Q: An arginine on a helix, near a tyrosine on a strand, marks the site on this target, a Streptomyces acetyltransferase. Its sequence is: MDLTRTDPEAADSVPADPLPADLVLTDLGPDDPRMAADVAPLIRALRPRLSADAFTAFAEEGHAQGLRFTVAYDTATGRALGAATHRVLATSRGRLLFVDDLVTAAGSRGRGIGARLMAELERRGRAEGCTRLELDSGTTNVEAHRFYHAHRLTVAAFHFGRELEPDPGEGRSGTDGGSGTDEGSGRDGDSGTDADSGRDRGPAGR

The binder is a nanobody, numbered sequentially along its chain, and starts as: QVQLVESGGGLVQVGGSLRLSCVVSGSIFSTSSVGWYRQAPGKRREMVADILELNLPFYAGSVKGRFTISRDNAKKTSYLQMNNVKPEDTGVYYCRLANGYDYWGQGTQVTVSS

Folding the sequences together gives this model.
């Protein structure tokens, strides 16, 4: 048996990714119980340190600031298979659609869910007069980078960040006319919340 | 121009039935999700039912099995059939059309009397 032989038909017909499920997309707001039931698990898989309560607070504040939550549902099962969070921003580079998160459910990869979400975001960006679509991705998220390159996104800039510690004396006196001692500006030994270095905005593959 | 007009609200006895309608003007109906939300006095507006494209419905737990949402794309109309109504179903019912933007109707009052 020749172990190097491959079936030419099989090699030439490498199975395509599974056909997309019949998908429908909808936007959910913070007043929809599907935010906690369907969106939070998807985002928390991408952000495992985000608690359920923190997700709810983030969703309310983000939505009030213009963040939109677009969810892809499987019509056969009614399950959420992926989500994107995004907003329109006026910037000195022009009006852009910024994608904060793009995630698919574990076990649903290869079904075209990320591509369907990306296509919808492009459609909305054009309808809103955006001239760019932008996002950030973690430097080690190679699978997301492949997906973004396949959708013609290119690296445009480096994302720089650092943790902000509370000001010494923040939540202080509140101008209580105290003597204004600055001991709170000294230090505390606990400035080190674990420096979670970044938001990973990788695609559904996370 | 997108406008949503709810109708069919009114007084209904506990255990009774009522059917709400939302007529949408505009070509985007068939490519949008259509939902019904309600707001009781002093409470936040809450989702009651939502029907996505391809007739995929979702329901709040409090109405599951009692309410049915449907859509007729030819008439650009969504219906909410409310059966076995309870006092807690009292409120203003709003139609929502979602297609990247949210469009809301003016609302229709439903009052469940004992």
């Amino acid at each position: 048996m020749d172990l190097t032989r491959t079936d030419p038909e099989a090699a030439d017909s490498v199975p395509a990714d599974p056909l997309p499920a019949d998908l429908v997309l909808t936007d959910l707001g913070p007043d929809d119980p599907r935010m906690a039931a369907d969106v939070a698990p998807l985002i928390r898989a991408l952000r495992p340190r985000l608690s359920a309560d923190a997700f709810t607070a983030f969703a309310e504040e983000g939505h009030a600031q213009g963040l939109r939550f677009t969810v892809a549902y499987d019509t056969a099962t009614g399950r959420a298979l992926g989500a994107a969070t995004h907003r329109v921003l006026a910037t000195s580079r022009g009006r852009l659609l910024f994608v904060d998160d793009l995630v698919t459910a574990a076990g649903s990869r290869g079904r075209g869910i990320g591509a369907r979400l990306m296509a919808e975001l492009e459609r909305r960006g054009r309808a809103e007069g955006c001239t760019r679509l932008e996002l950030d991705s973690g430097t080690t998220n190679v699978e997301a980078h492949r997906f973004y390159h396949a959708h013609r996104l290119t690296v445009a800039a480096f994302h720089f960040g650092r943790e902000l510690e509370p000001d010494p004396g923040e939540g202080r006196s509140g101008t209580d006319g105290g003597s204004g001692t600055d001991e709170g500006s000294g230090r505390d030994g606990d400035s080190g919340t674990d420096a979670d270095s970044g938001r990973d905005r990788g695609p559904a593959g996370r | 121009q997108v406008q949503l007009v709810e109708s069919g609200g009114g007084l209904v006895q506990v255990g009774g039935s009522l059917r709400l309608s939302c007529v949408v003007s505009g070509s985007i109906f068939s490519t949008s999700s259509v939902g019904w939300y309600r707001q009781a006095p002093g409470k936040r507006r809450e989702m009651v039912a939502d029907i996505l494209e391809l007739n995929l419905p979702f329901y709040a737990g409090s109405v599951k099995g009692r309410f049915t949402i449907s859509r007729d794309n030819a008439k650009k109309t969504s219906y909410l059939q409310m059966n076995n109504v309870k006092p807690e179903d009292t409120g203003v019912y709003y139609c929502r059309l979602a297609n990247g933007y949210d469009y809301w109707g003016q609302g229709t009052q439903v009052t469940v009397s004992s």

How do the two meet?

A: All structures and outcomes here come from computer prediction, with no laboratory measurement behind them. The arginine is the target's R34, which forms a salt bridge with the binder's D50. In the binder's CDR2, F58 rests against target R34 and Y73, while L52, E53, L54 and L56 cover a patch running from target V24 and T26 to T75 and G78. CDR3 reaches target D27 and E128, and framework R44 pairs with target E60. This design is the current lead.

Q: What happens with S33T in CDR1, plus L56V and F58Y in CDR2?

A: The edits are predicted to diminish binding sharply. Binder S33 had hydrogen-bonded to target T26, L56 had lain against T75 and G78, and F58 against R34 and Y73. The substitutions look mild, but no reliable pose emerges, so the cause is unclear.

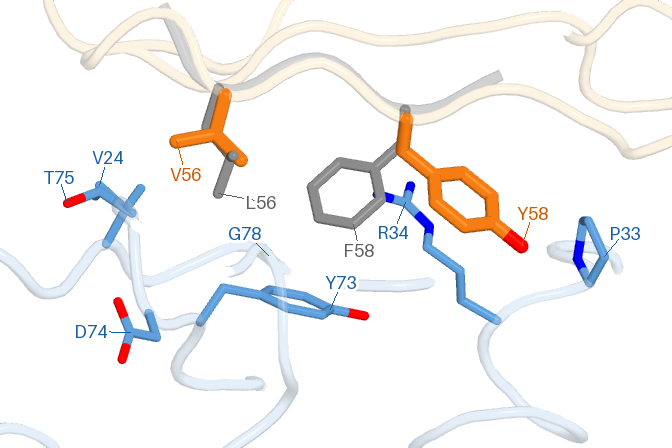
L56V and F58Y near target R34, Y73, T75 and G78, with old side chains gray, new ones orange and target residues blue. Each close-up shows one of several predicted models, with close polar atoms joined by dashes; the text follows the consensus of the predictions, so the two can differ.

Q: And Y101H, in CDR3?

A: This is expected to help, and it becomes the current lead. The tyrosine both packed against target E128 and hydrogen-bonded to it; histidine keeps only the bond. A smaller polar ring may sit more comfortably beside a carboxylate, though the contacts alone don't explain the gain.

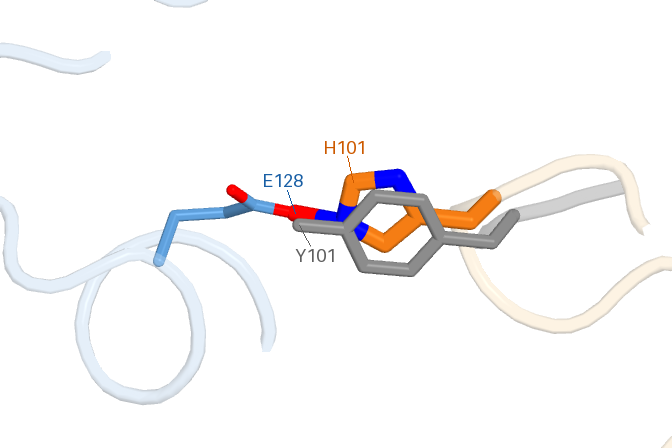
Y101H beside target E128.

Q: How about D50S and L52I in CDR2, with N99Y in CDR3?

A: They are expected to hurt badly. Serine at 50 hydrogen-bonds to target D32 and R34 and removes a negative charge close to D32, but gives up the R34 salt bridge. I52 trades target V24 for R34, and Y99 adds E120 and R124 to the asparagine's contact with R123. The binder shifts, breaking its R44 bridge to target E60. The new contacts may not repay the lost charge pairs.

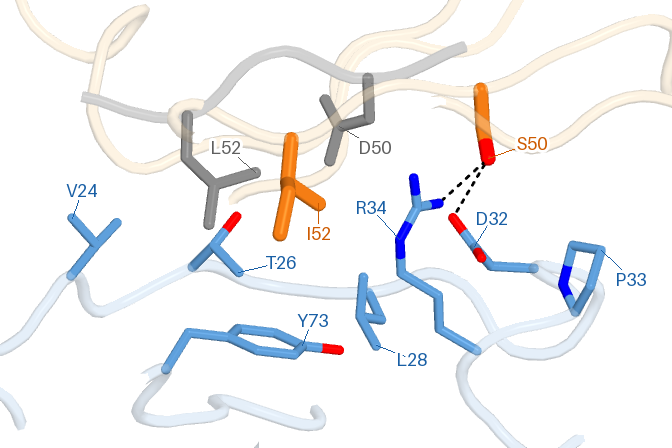
L52I and D50S among target V24, T26, D32, R34 and Y73.

Q: What about L54V in CDR2, with G100L and H101I in CDR3?

A: This design is predicted to diminish binding. V54 covers target V24 and T75 as leucine did, and L100 leans on target R124, which glycine only grazed. Isoleucine at 101 cannot hydrogen-bond through its side chain and loses target E128. That is a plausible cause, although the edits aren't separated.

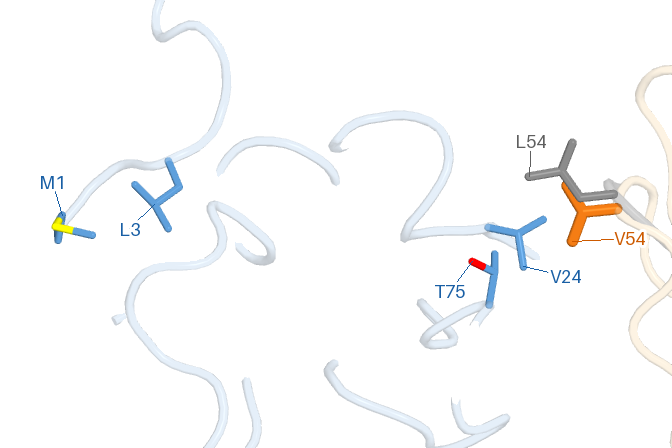
L54V beside target V24 and T75.

Q: What do L54K and N55G in CDR2, with A98S in CDR3, do?

A: Together they are predicted to boost binding, and all join H101 in the current lead. K54 still lies along target T75, while its charged tip forms a salt bridge with target D22 and a hydrogen bond to the backbone of L23. Lysine suits such a spot, offering both a hydrocarbon stem and a charge. Position 55 has no lasting contact either way. S98 brushes target D27 and R68, where alanine brushed T26. Binder D102 also gains a salt bridge with R68, although binder R96 now sits near that like charge.

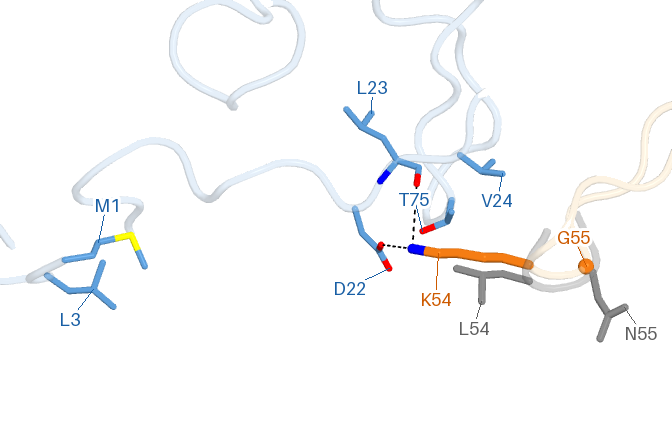
L54K and N55G near target D22, L23, V24 and T75.

Q: And reverting with S98A alone?

A: That is expected to hurt, so serine stays. Alanine returns to skimming target T26, and target R68 loses its salt bridge with binder D102 and its hydrogen bond to the G100 backbone. Serine hardly touches the target itself, so it may work by positioning CDR3.

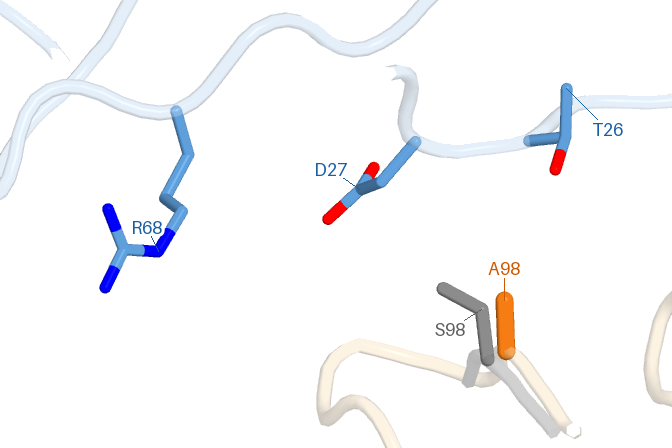
S98A near target T26, D27 and R68.

Q: What does L56W do in CDR2?

A: Predicted binding is about unchanged, and leucine stays. The larger ring adds target T77 to the leucine's contact with G78. The pose moves, bringing binder L52 and E53 onto target T75, but costing the S33 bond to target T26 and the Y37 and R45 contacts with target D31, which binder R44 takes up. Gains and losses seem to cancel.

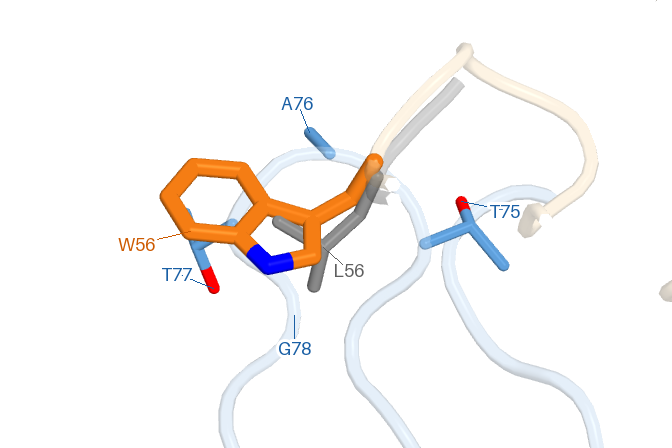
L56W by target T75, T77 and G78, with the old binder overlaid on the new pose.

Q: How does L52F fare alongside R96Q and N99I in CDR3?

A: A steep drop in binding is predicted. F52 keeps target V24 and Y73 but swaps T26 for T75. Q96 loses the arginine's hydrogen bond to the backbone of target D27, and I99, like the asparagine, makes only glancing contact. The binder shifts and K54 loses its bridge to target D22. These polar anchors may matter more than the added hydrophobic surface.

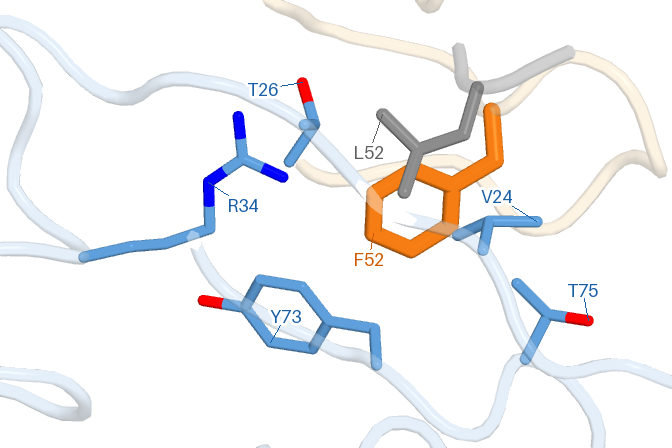
L52F among target V24, T26, Y73 and T75.

Q: What about S33L, F58E and R96S, spread across the CDRs?

A: They are expected to hurt severely. The nanobody docks differently, with L33 against target P48 and R49, E58 forming a salt bridge with R49, and S96 making no lasting contact. The edits remove hydrogen bonds to target T26 and D27 and the ring against R34 and Y73, probably leaving too little to hold the original site.

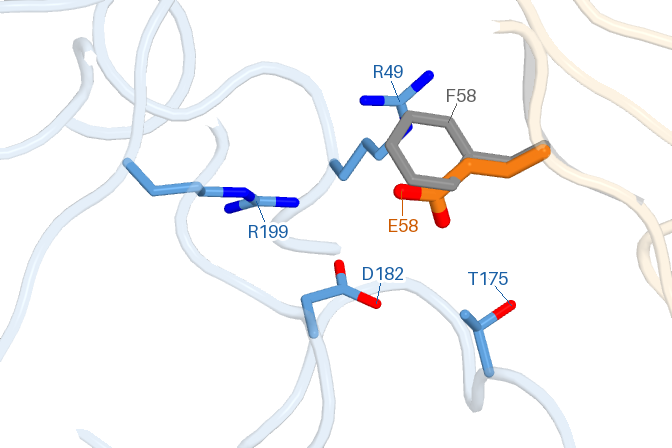
F58E by target R49, with the old binder overlaid on the new pose.

Q: And L52N in CDR2, with N99R and G100Y in CDR3?

A: This design is predicted to diminish binding greatly, and its placement is too uncertain to read contacts from. Binder L52 had covered target V24, T26 and Y73, a patch that may suit asparagine poorly. N99 had skimmed target R123, which could repel an arginine, and the G100 backbone had bonded to target R68, where tyrosine might crowd the loop.

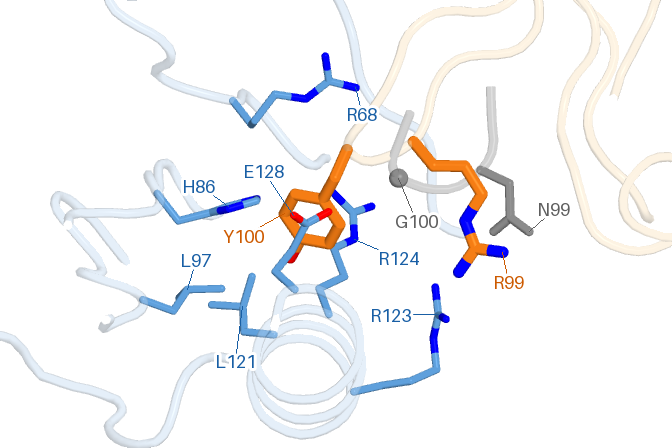
G100Y and N99R near target R68, R123 and R124, with the variant overlaid on the earlier pose.

Q: What does E53P do in CDR2?

A: Proline is predicted to boost binding and enters the current lead. Glutamate packed against target V24 with no salt bridge, whereas proline covers both V24 and T75. An uncharged ring probably suits this patch better and may stiffen the loop.

The pose shifts too. Binder L56 reaches target T77, R96 and S98 hydrogen-bond to T26, and N99 settles against V24 and the L25 backbone. The gain comes despite losing the S33 bond to target T26 and the Y37 and R45 contacts with target D31, which binder E46 now approaches with a like charge.

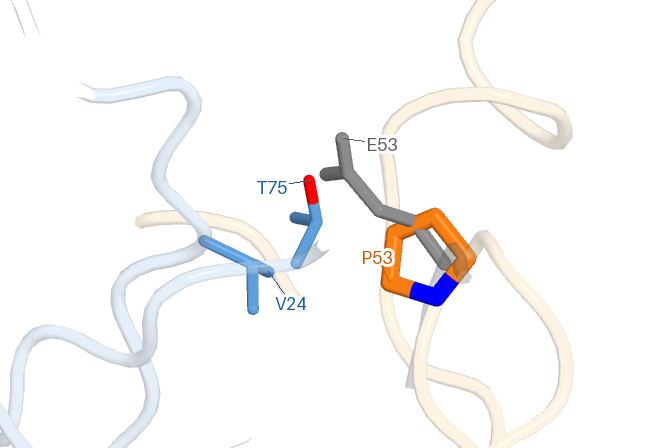
E53P beside target V24 and T75, with the old binder overlaid on the new pose.

Q: What about L52F by itself?

A: It is expected to make little difference, so leucine stays. In this pose, L52 packs only on target Y73, and phenylalanine adds V24, T75 and G78. However, binder P53 loses V24 and F58 loses Y73, so the larger ring seems to take over its neighbours' work. This suggests the earlier drop owed more to R96Q and N99I, though the lead has since changed.

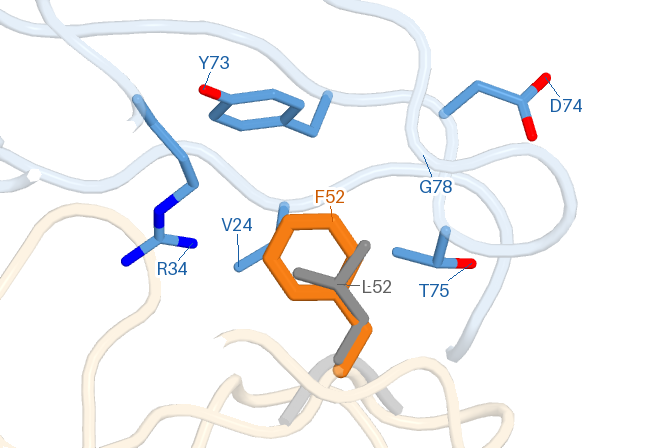
L52F among target V24, Y73, T75 and G78.

Q: How do S33Y in CDR1, and N99F and H101D in CDR3, turn out?

A: They are expected to hurt heavily, and no dependable pose is found. Binder S33 had sat lightly by target V24 and T26, perhaps without room for a ring. Phenylalanine cannot reproduce the asparagine side chain's hydrogen bonding by target L25, and D101 brings a negative charge to a position that had grazed target E120 and R123. Any of these could contribute.

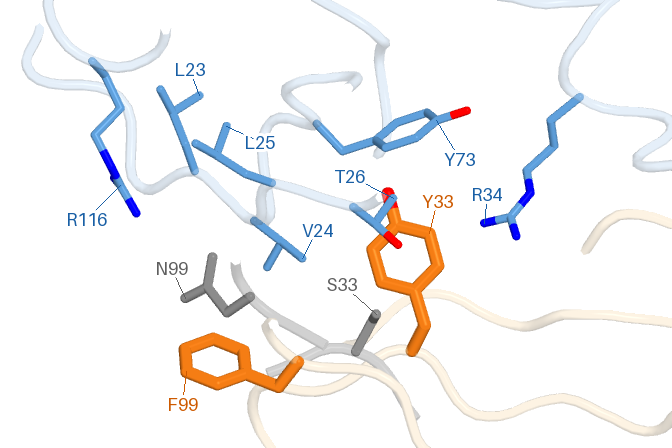
S33Y and N99F near target V24, L25 and T26.

Q: And S98A on this lead?

A: Predicted binding holds roughly steady, and serine is kept. Its hydrogen bond to target T26 gives way to faint contact with V24, L25 and T26. The same edit was expected to hurt before E53P, so serine's value appears to depend on the pose, perhaps because binder R96 now also bonds to T26.

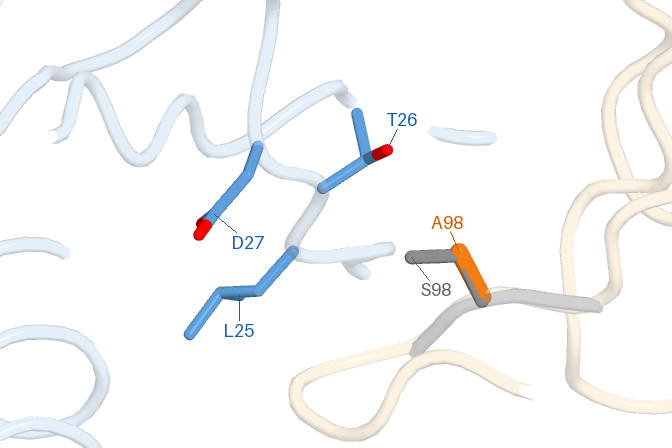
S98A near target L25, T26 and D27.

Q: What happens with S33N, L52R and N99V, across the CDRs?

A: They are predicted to diminish binding drastically, leaving no trustworthy pose. R52 would put a positive charge where leucine met target Y73, near target R34. V99 lacks the asparagine's polar group by the target's L25 backbone, and N33 adds bulk beside V24 and T26. Their separate effects are unknown.

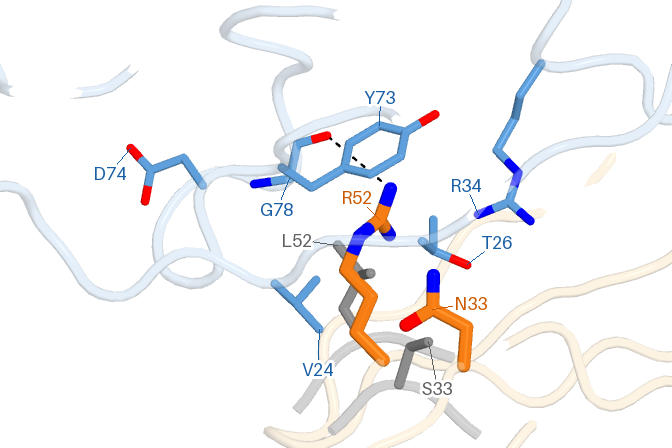
L52R and S33N near target V24, T26, R34 and Y73.

Q: What about L52R with Y59Q and S98F?

A: This is expected to hurt a great deal, again without a credible pose. Binder Y59 had only brushed target P33, and F98 replaces the hydroxyl bonded to target T26 with a bulky ring. Since alanine is tolerated there, size is a likelier problem than the lost bond. Arginine at 52, in place of the leucine on target Y73, is also suspect, though never tried alone.

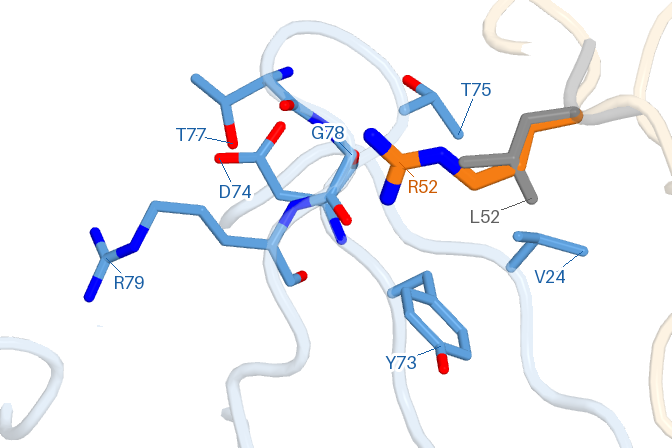
L52R near target V24, Y73 and T75, with the variant overlaid on the earlier pose.

Q: Which design is best overall?

A: The one carrying E53P, L54K, N55G, A98S and Y101H, which is predicted to bind far better than the start, with a confidently modelled interface. Its sequence is: QVQLVESGGGLVQVGGSLRLSCVVSGSIFSTSSVGWYRQAPGKRREMVADILPKGLPFYAGSVKGRFTISRDNAKKTSYLQMNNVKPEDTGVYYCRLSNGHDYWGQGTQVTVSS

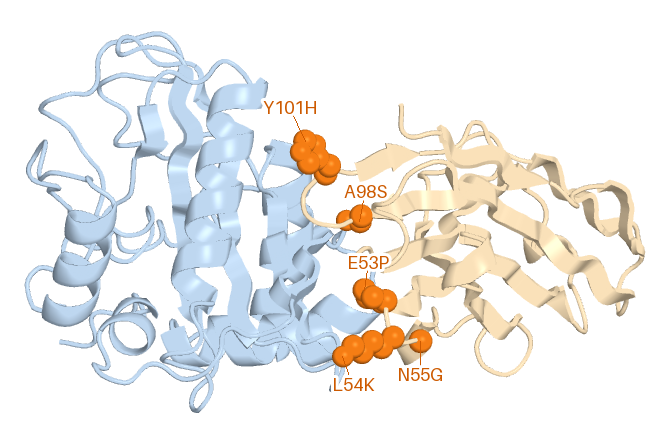
The final complex, with the target pale blue, the binder pale orange and side chains differing from the start as orange spheres.

Q: What does this target want from a binder?

A: The predictions favor a hydrophobic CDR2 face with charged partners around it. That means leucine or phenylalanine at binder 52 against target Y73, proline at 53 over V24 and T75, leucine or tryptophan at 56 by T77, and F58 against R34 and Y73. Binder D50 pairs with target R34, K54 with D22, and R44 with E60. Along the target's L25 to D27 strand, they favor hydrogen bonds from binder R96, N99 and the G100 backbone, with a small residue at 98. Histidine is preferred to tyrosine at 101, though its final contact is faint.

The predictions disfavor designs that put polar or charged residues at 52, remove D50 or R96, replace N99, or enlarge 33, 98 or 100. Those warnings all come from combined edits, so each is tentative. Extra bulk alone, at 52 or 56, brings no predicted gain.